# Designing a nanobody against citrate lyase acyl carrier protein

The target is the citrate lyase acyl carrier protein of Klebsiella pneumoniae subsp. pneumoniae.

Target sequence: MEMKIDALAGTLESSDVMVRIGPAAQPGIQLEIDSIVKQQFGAAIEQVVRETLAQLGVKQANVVVDDKGALECVLRARVQAAALRAAQQTQLQWSQL

Starting nanobody, numbered sequentially rather than by an antibody scheme: DVQLVESGGGLVQPGGSLRLSCAASGRTSSIILMGWFRQAPGKEREFIGAIFVGSNIPYYALSEKGRFTISRDNSKNTLYLQMNSLRPEDTAVYYCAAKVFPGGDSEYEVYWGQGTLVTVSS

In silico complex, binder last:
Amino acid sequence: MEMKIDALAGTLESSDVMVRIGPAAQPGIQLEIDSIVKQQFGAAIEQVVRETLAQLGVKQANVVVDDKGALECVLRARVQAAALRAAQQTQLQWSQL
Amino acid sequence: DVQLVESGGGLVQPGGSLRLSCAASGRTSSIILMGWFRQAPGKEREFIGAIFVGSNIPYYALSEKGRFTISRDNSKNTLYLQMNSLRPEDTAVYYCAAKVFPGGDSEYEVYWGQGTLVTVSS
Repeated sequence: MEMKIDALAGTLESSDVMVRIGPAAQPGIQLEIDSIVKQQFGAAIEQVVRETLAQLGVKQANVVVDDKGALECVLRARVQAAALRAAQQTQLQWSQL
Repeated sequence: DVQLVESGGGLVQPGGSLRLSCAASGRTSSIILMGWFRQAPGKEREFIGAIFVGSNIPYYALSEKGRFTISRDNSKNTLYLQMNSLRPEDTAVYYCAAKVFPGGDSEYEVYWGQGTLVTVSS
């Protein structure tokens, strides 16, 4: 899945997370995380972000995460939504995943 | 393993509506995509549409004419297919499917329900 435009999902409200995803010039996932719980949970947040992108087949992107204490399921949903929007995904072929 | 159980099929008159359900159980946290398929007698299985688990963003087959709506309830791990303006050609066995990502560079695994019969007839 190719990132074609910059896209956002989520909010900066308490217990939510804002995720920005866009195309990258370099291979791989360039990930920046800012979280109110970064010291305690930064590695776990990074793992969820990278895992979610891997599940979607995203291999090249710039990603910015601004976490205000989101649950893991909320973070996963925001990453997936931002990636699908950034890919401009309008069709799905079941076999392509 | 993931188990999928469809329900809600039955006999309905042309122009009617029907809502199918697919309850997922087992190792549901690894599901990335759930979808609806149908197979009419003597025909190949036809993709209707799918929904990404988590975001619940749905996608429909290009042939879909806007009569069907896919939705999902995260708290119940249940996928829905709302079918409106039903026609005799919609008569088929309807199947739920799930794509599971086991991790790393592994191939996706696909799980299927046993199907639920929808008959559209006067």

Every structure and outcome here is a computed view of the interface, not a laboratory measurement.

## CDR3 and its neighbouring loops

Is the G103R variant predicted to be a weaker or stronger partner for the target than the starting nanobody?

Prediction: Weaker, it appears. G103 in CDR3 has no stable contact with the target, and with arginine there the complex cannot be modelled reliably. No lost contact explains the result. The starting design remains the reference, the best design so far, on which each new variant is built.

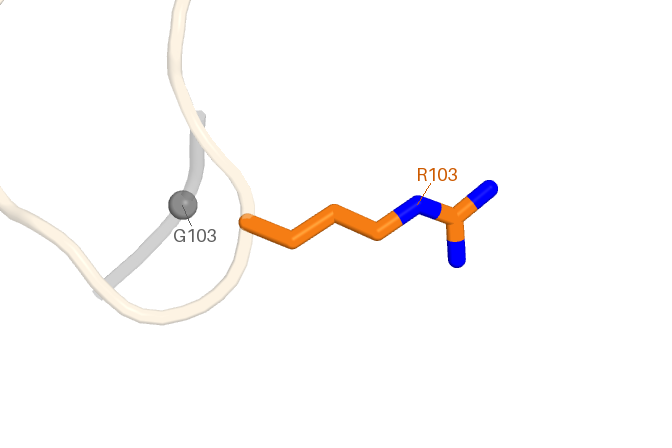
G103R, with the old binder overlaid on the new pose, the old side chain gray and the new one orange; target residues, blue in close-ups, are too distant to appear. The close-ups each come from a single predicted structure, whose polar contacts are dashed; the text follows the consensus of the predictions, so the two can differ.

Relative to the reference, is the variant with M34E and F101W a tighter or a looser predicted binder?

Prediction: Looser. M34 in CDR1 only grazes target W94, while F101 in CDR3 rests against target A54 and Q55. The variant has no dependable pose, so the blame cannot be assigned to either swap.

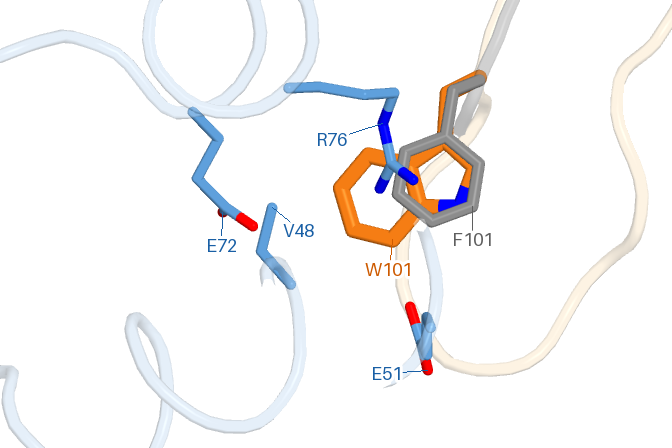
F101W, with the old binder overlaid on the new pose, near target V48, E51, E72 and R76.

Is this binder improved by M34W, S55V and I57L?

Prediction: It appears not; modelled binding worsens. In CDR2, S55 hydrogen-bonds to target Q80, and I57 lies against target A81 and L84. Valine lacks serine's hydroxyl, leucine branches differently from isoleucine, and tryptophan adds bulk to CDR1. Any of these might matter, but the new contacts are uncertain.

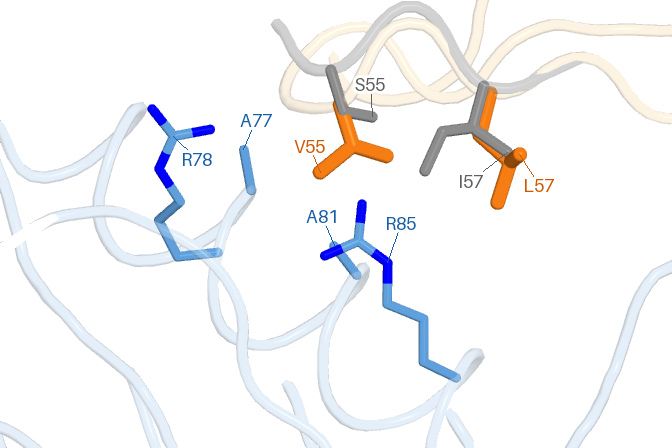
S55V and I57L, with the old binder overlaid on the new pose, near target A77, R78, A81 and R85.

Is the variant with L33A and P102N expected to bind more strongly than the reference?

Prediction: No, more weakly. L33 in CDR1 touches three hydrophobic target residues, L92, W94 and L97, whereas P102 in CDR3 makes no lasting contact. Alanine may be too short to cover that patch, though there is no trustworthy pose to confirm it.

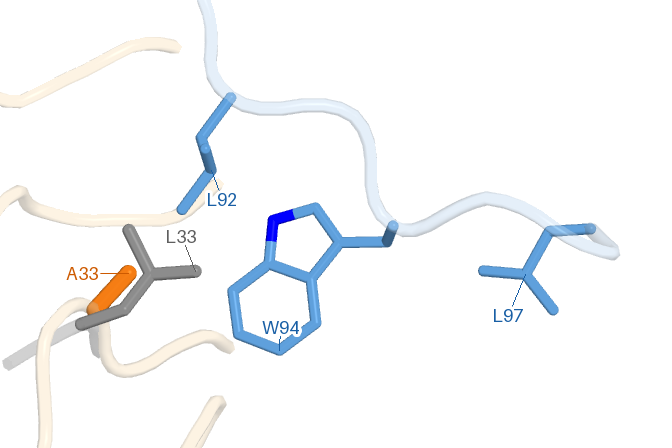
L33A beside target L92, W94 and L97.

Do L33A, G54A and V110D make a weaker or stronger predicted partner for the target?

Prediction: Weaker, it appears. Binder G54 in CDR2 skims target A77 and Q80, and V110 in CDR3 skims target W94. The variant cannot be placed with confidence. Shortening binder L33 is the suspect shared with the previous variant, but it is not tested alone.

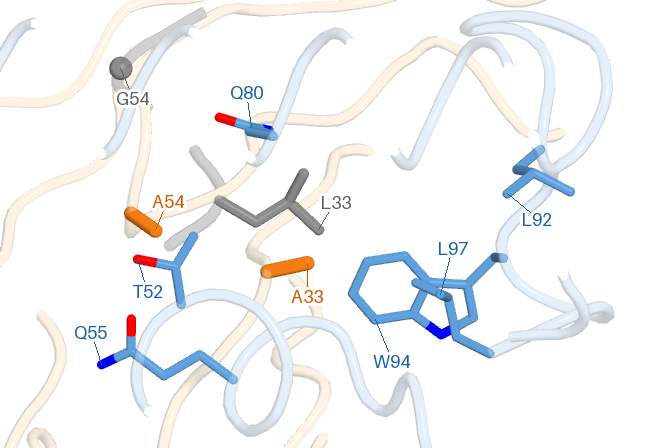
L33A and G54A with target T52, Q55, Q80, L92, W94 and L97.

Relative to the reference, is the variant with P102N, Y108K and V110D modelled as tighter or looser?

Prediction: Much tighter. In CDR3, N102 still has no settled contact. K108 does what tyrosine did, hydrogen-bonding to the backbone of target Q55 and leaning on target L97. D110 now packs against target W94 and hydrogen-bonds to it, as a carboxylate can with an indole NH, while framework F47 loses its contact with that tryptophan. The new bond is conspicuous, but no single swap can take the credit. All three enter the reference.

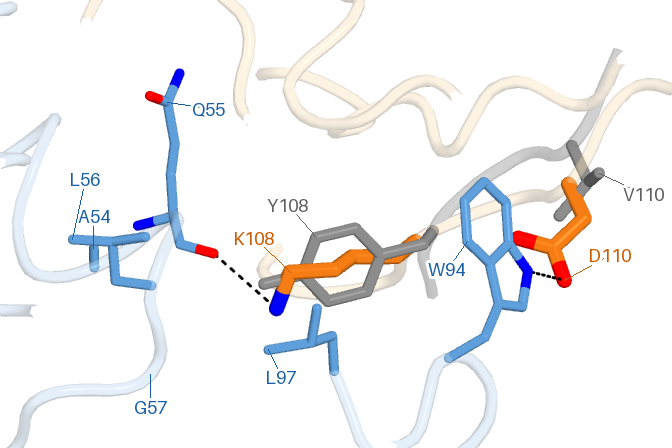
Y108K and V110D with target A54, Q55, L56, G57, W94 and L97.

## CDR2 and the target's helices

Is this binder improved by A50F, N56Q and I57F?

Prediction: It appears not; computed binding worsens sharply. In CDR2, A50 sits against target W94, N56 brushes target Q80, and I57 meets target A81 and L84. Two new aromatic rings may crowd these sites, although no reliable structure emerges to show it.

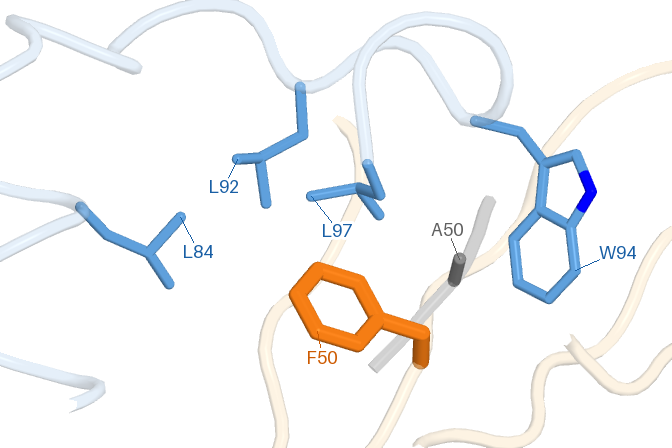
A50F among target L84, L92, W94 and L97.

Is the variant with G54A and F101W a stronger predicted binder than the reference?

Prediction: Yes, far stronger. Where glycine hardly reached the target, binder A54 packs against target R76 and Q80 and makes a backbone hydrogen bond to Q80, while binder V53 loses its own. In CDR3, W101 keeps the contact with target Q55 and extends to target E51. Both larger side chains plausibly cover more helix surface, and both are carried forward.

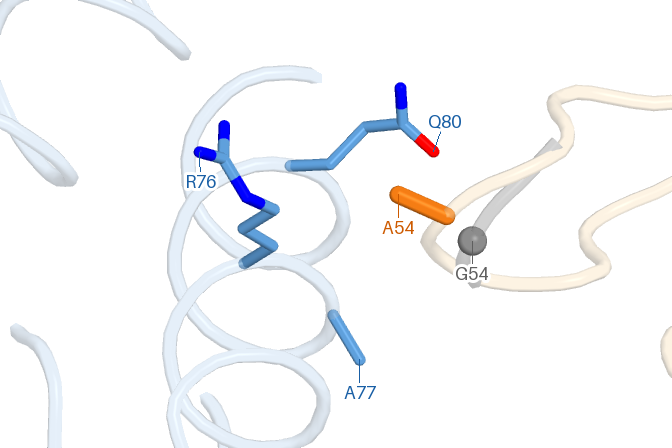
G54A beside target R76, A77 and Q80.

Is the variant with F52L and D105T expected to be a weaker or stronger partner?

Prediction: Apparently neither. F52 in CDR2 contacts target L56, Q80, L84, L92 and L97; leucine keeps Q80, L84 and L92. In CDR3, T105 gives up a faint contact with target A54. Binder A54 loses target Q80 and binder L33 loses target L92, but binder F47 and Y59 gain target W94 and L84, respectively, which may compensate. The reference is unchanged.

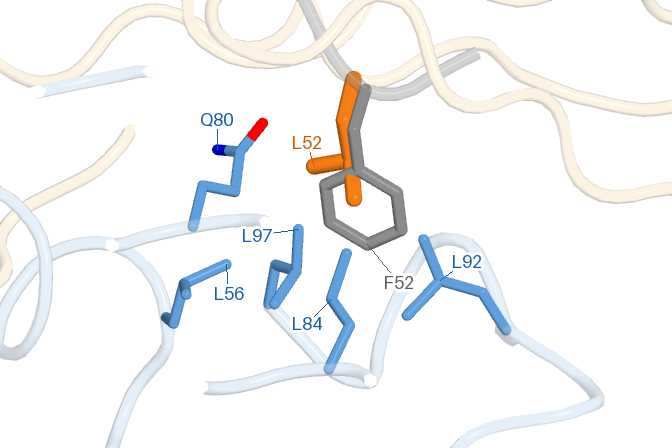
F52L among target L56, Q80, L84, L92 and L97.

Relative to the reference, do L33A and F52L give tighter or looser modelled binding?

Prediction: Much looser. Binder A33 keeps target W94 but loses L92, and binder L52 loses target L56 and L92. Binder S55 and I57 also shed contacts, and Y59 loses its hydrogen bond to the backbone of target Q89. Since F52L is tolerated alongside D105T, the likely trouble is L33A, or shrinking both side chains together.

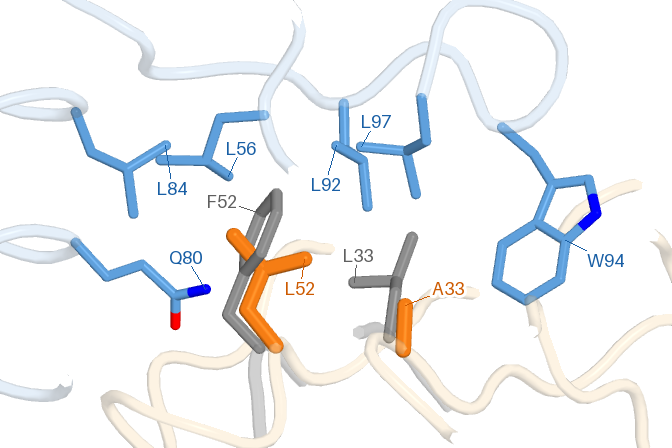
F52L and L33A with target L56, Q80, L84, L92, W94 and L97.

Is this binder improved by F52S and A97L?

Prediction: It appears not; expected binding is far worse, with no credible pose. Serine replaces a ring nestled among target leucines with a small polar group. In CDR3, A97 already touches target W94, so leucine may not fit. Either swap could be responsible.

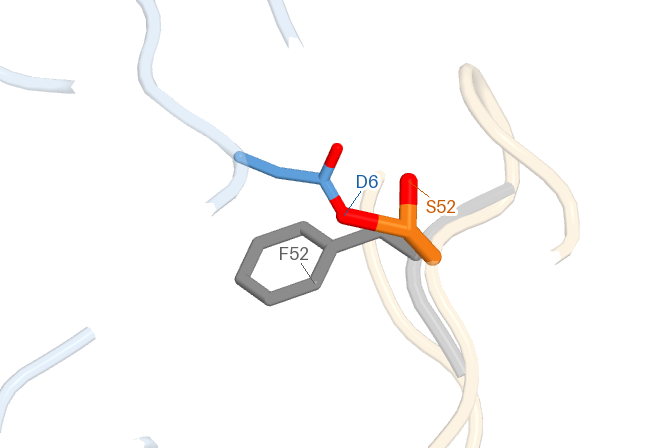
F52S, with the old binder overlaid on the new pose, near target D6.

Is the variant with A54G and K108R predicted to be a stronger binder than the reference?

Prediction: No, far weaker. Back at glycine, binder position 54 loses its packing against target R76 and Q80, and the backbone bond to Q80 returns to binder V53. R108 trades lysine's packing against target Q55 and L97 for hydrogen bonds to the backbone of target A54 and Q55. The new bonds seem not to repay the lost packing, though the two swaps cannot be separated.

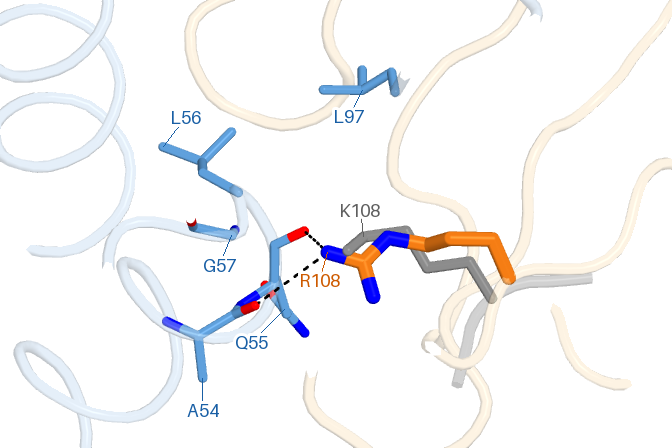
K108R beside target A54, Q55, L56, G57 and L97.

## CDR1 and the patch around target W94

Is the M34E variant a weaker or stronger predicted partner for the target?

Prediction: Slightly stronger, it appears. Glutamate, like methionine, only grazes target W94, so the contacts do not explain this small gain. The same swap fared worse when paired with F101W in the starting design, but here it joins the reference.

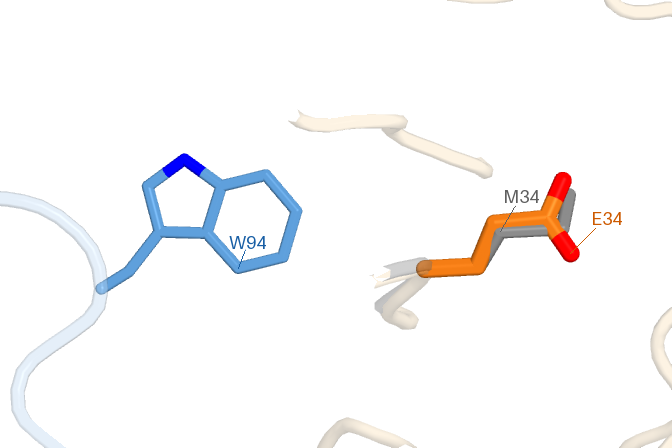
M34E near target W94.

Relative to the reference, is the variant with L33A, F52L and D105T computed to be tighter or looser?

Prediction: Looser. Binder A33 loses target L92 and only skims W94 and L97, while binder L52 retains just target Q80 and L84. Binder position 105 stays marginal, and Y59 again loses its bond to target Q89. F52L with D105T was neutral on an earlier reference, which points to L33A as the costly addition.

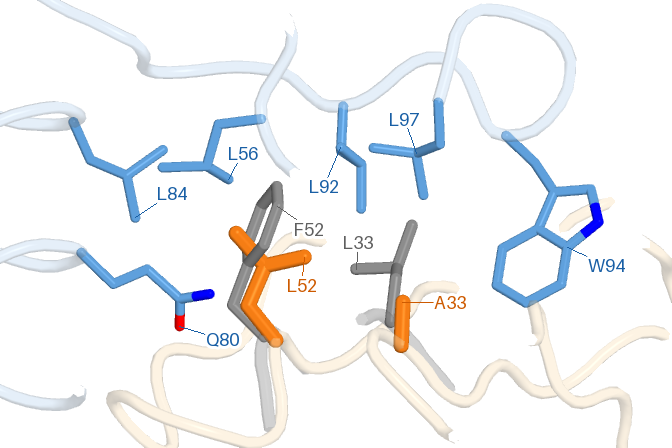
F52L and L33A facing target L56, Q80, L84, L92, W94 and L97.

## CDR3 and the hydrophobic centre

Is this binder improved by G103R and G104A?

Prediction: It appears so. Neither CDR3 glycine holds a steady contact, and nor does A104, but R103 forms a salt bridge with target E51 despite lying near the like charge of target R76. Binder Y59 gains target L84, and W101 gains target A54. G103R alone hurt the starting design, so its value probably depends on A104 or on earlier swaps positioning the loop. Both swaps are kept.

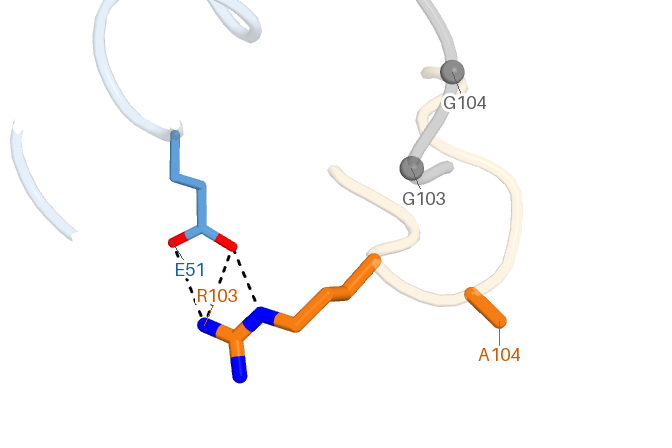
G103R and G104A with target E51.

Is the F52S variant expected to be a stronger binder than the reference?

Prediction: No, far weaker. This time the swap stands alone, and it is enough to leave the complex without a convincing arrangement. Serine presumably cannot replace the broad nonpolar surface that phenylalanine offers to target L56, L84, L92 and L97.

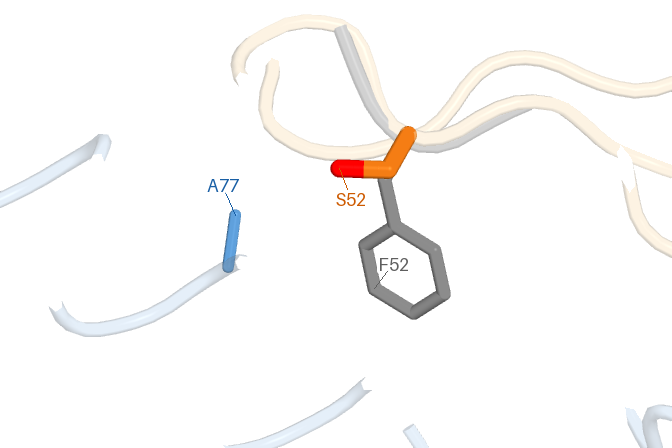
F52S, with the old binder overlaid on the new pose, near target A77.

Do A98I and D110W make a weaker or stronger modelled partner?

Prediction: Much weaker, it appears. In CDR3, A98 lightly touches target W94, and D110 packs against it and hydrogen-bonds to it. Both replacements are bulkier and may crowd that tryptophan or distort the loop, but the pose is too uncertain to tell.

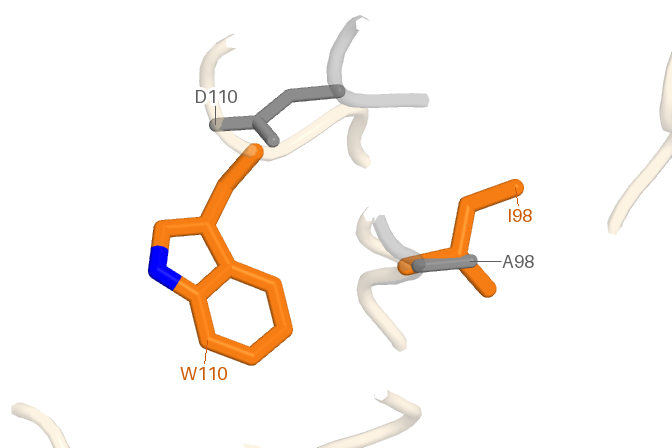
D110W and A98I, with the old binder overlaid on the new pose and no target residue near enough to draw.

Relative to the reference, is the D110V variant a tighter or a looser predicted binder?

Prediction: Neither; computed affinity roughly matches the reference, which stays. Valine loses the hydrogen bond to target W94 and scarcely touches it. Binder L33, Y59 and K99 gain contacts with target L97, while L33 loses target L92 and Y59 loses target L84 and its bond to Q89. The aspartate's bond thus looks dispensable here, a caution against crediting it for the earlier large gain.

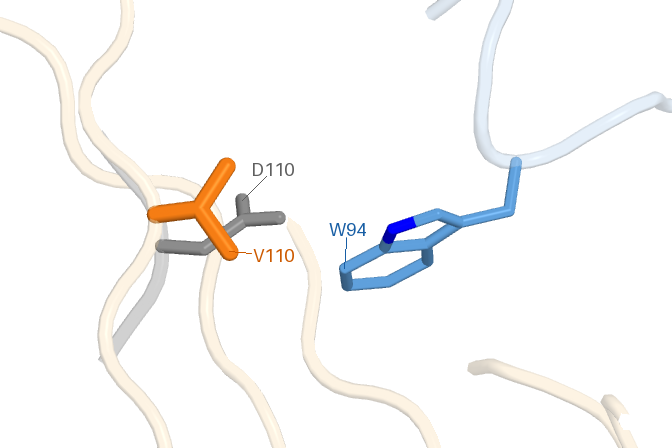
D110V beside target W94.

## What this target wants from a binder

The best design is the reference reached with G103R and G104A. It carries M34E, G54A, F101W, P102N, G103R, G104A, Y108K and V110D, has a confidently modelled interface, and is predicted to bind far better than the start.

Final sequence: DVQLVESGGGLVQPGGSLRLSCAASGRTSSIILEGWFRQAPGKEREFIGAIFVASNIPYYALSEKGRFTISRDNSKNTLYLQMNSLRPEDTAVYYCAAKVWNRADSEKEDYWGQGTLVTVSS

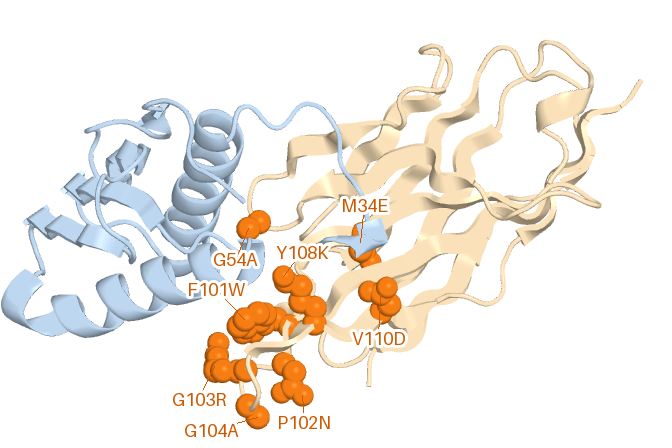
The final complex, with the target pale blue, the binder pale orange and the side chains that differ from the start as orange spheres.

The predictions favor a hydrophobic centre, with binder L33 and F52 covering the target's leucines and W94. Position 52 calls for a sizeable nonpolar side chain: phenylalanine serves, and leucine is tolerated in a variant that keeps L33. Binder F37, A50, A97 and K99 also surround target W94, while position 110 accepts aspartate or valine.

Along the target's helices, they favor the pair of binder A54, against target R76 and Q80, and W101, against target E51, A54 and Q55. Binder S55 and I57 remain on the Q80 helix, with Y59 reaching the following target loop. In CDR3, K108 beside target Q55 and L97 is favored as part of its group of swaps, and R103 opposite target E51 is favored with A104 in the remodelled loop.

They disfavor serine at binder position 52, every combination containing L33A, and A54G paired with K108R. Variants that add bulk near target W94, at binder positions 50, 97, 98 or 110, also fare much worse, although none of those enlargements is tested alone.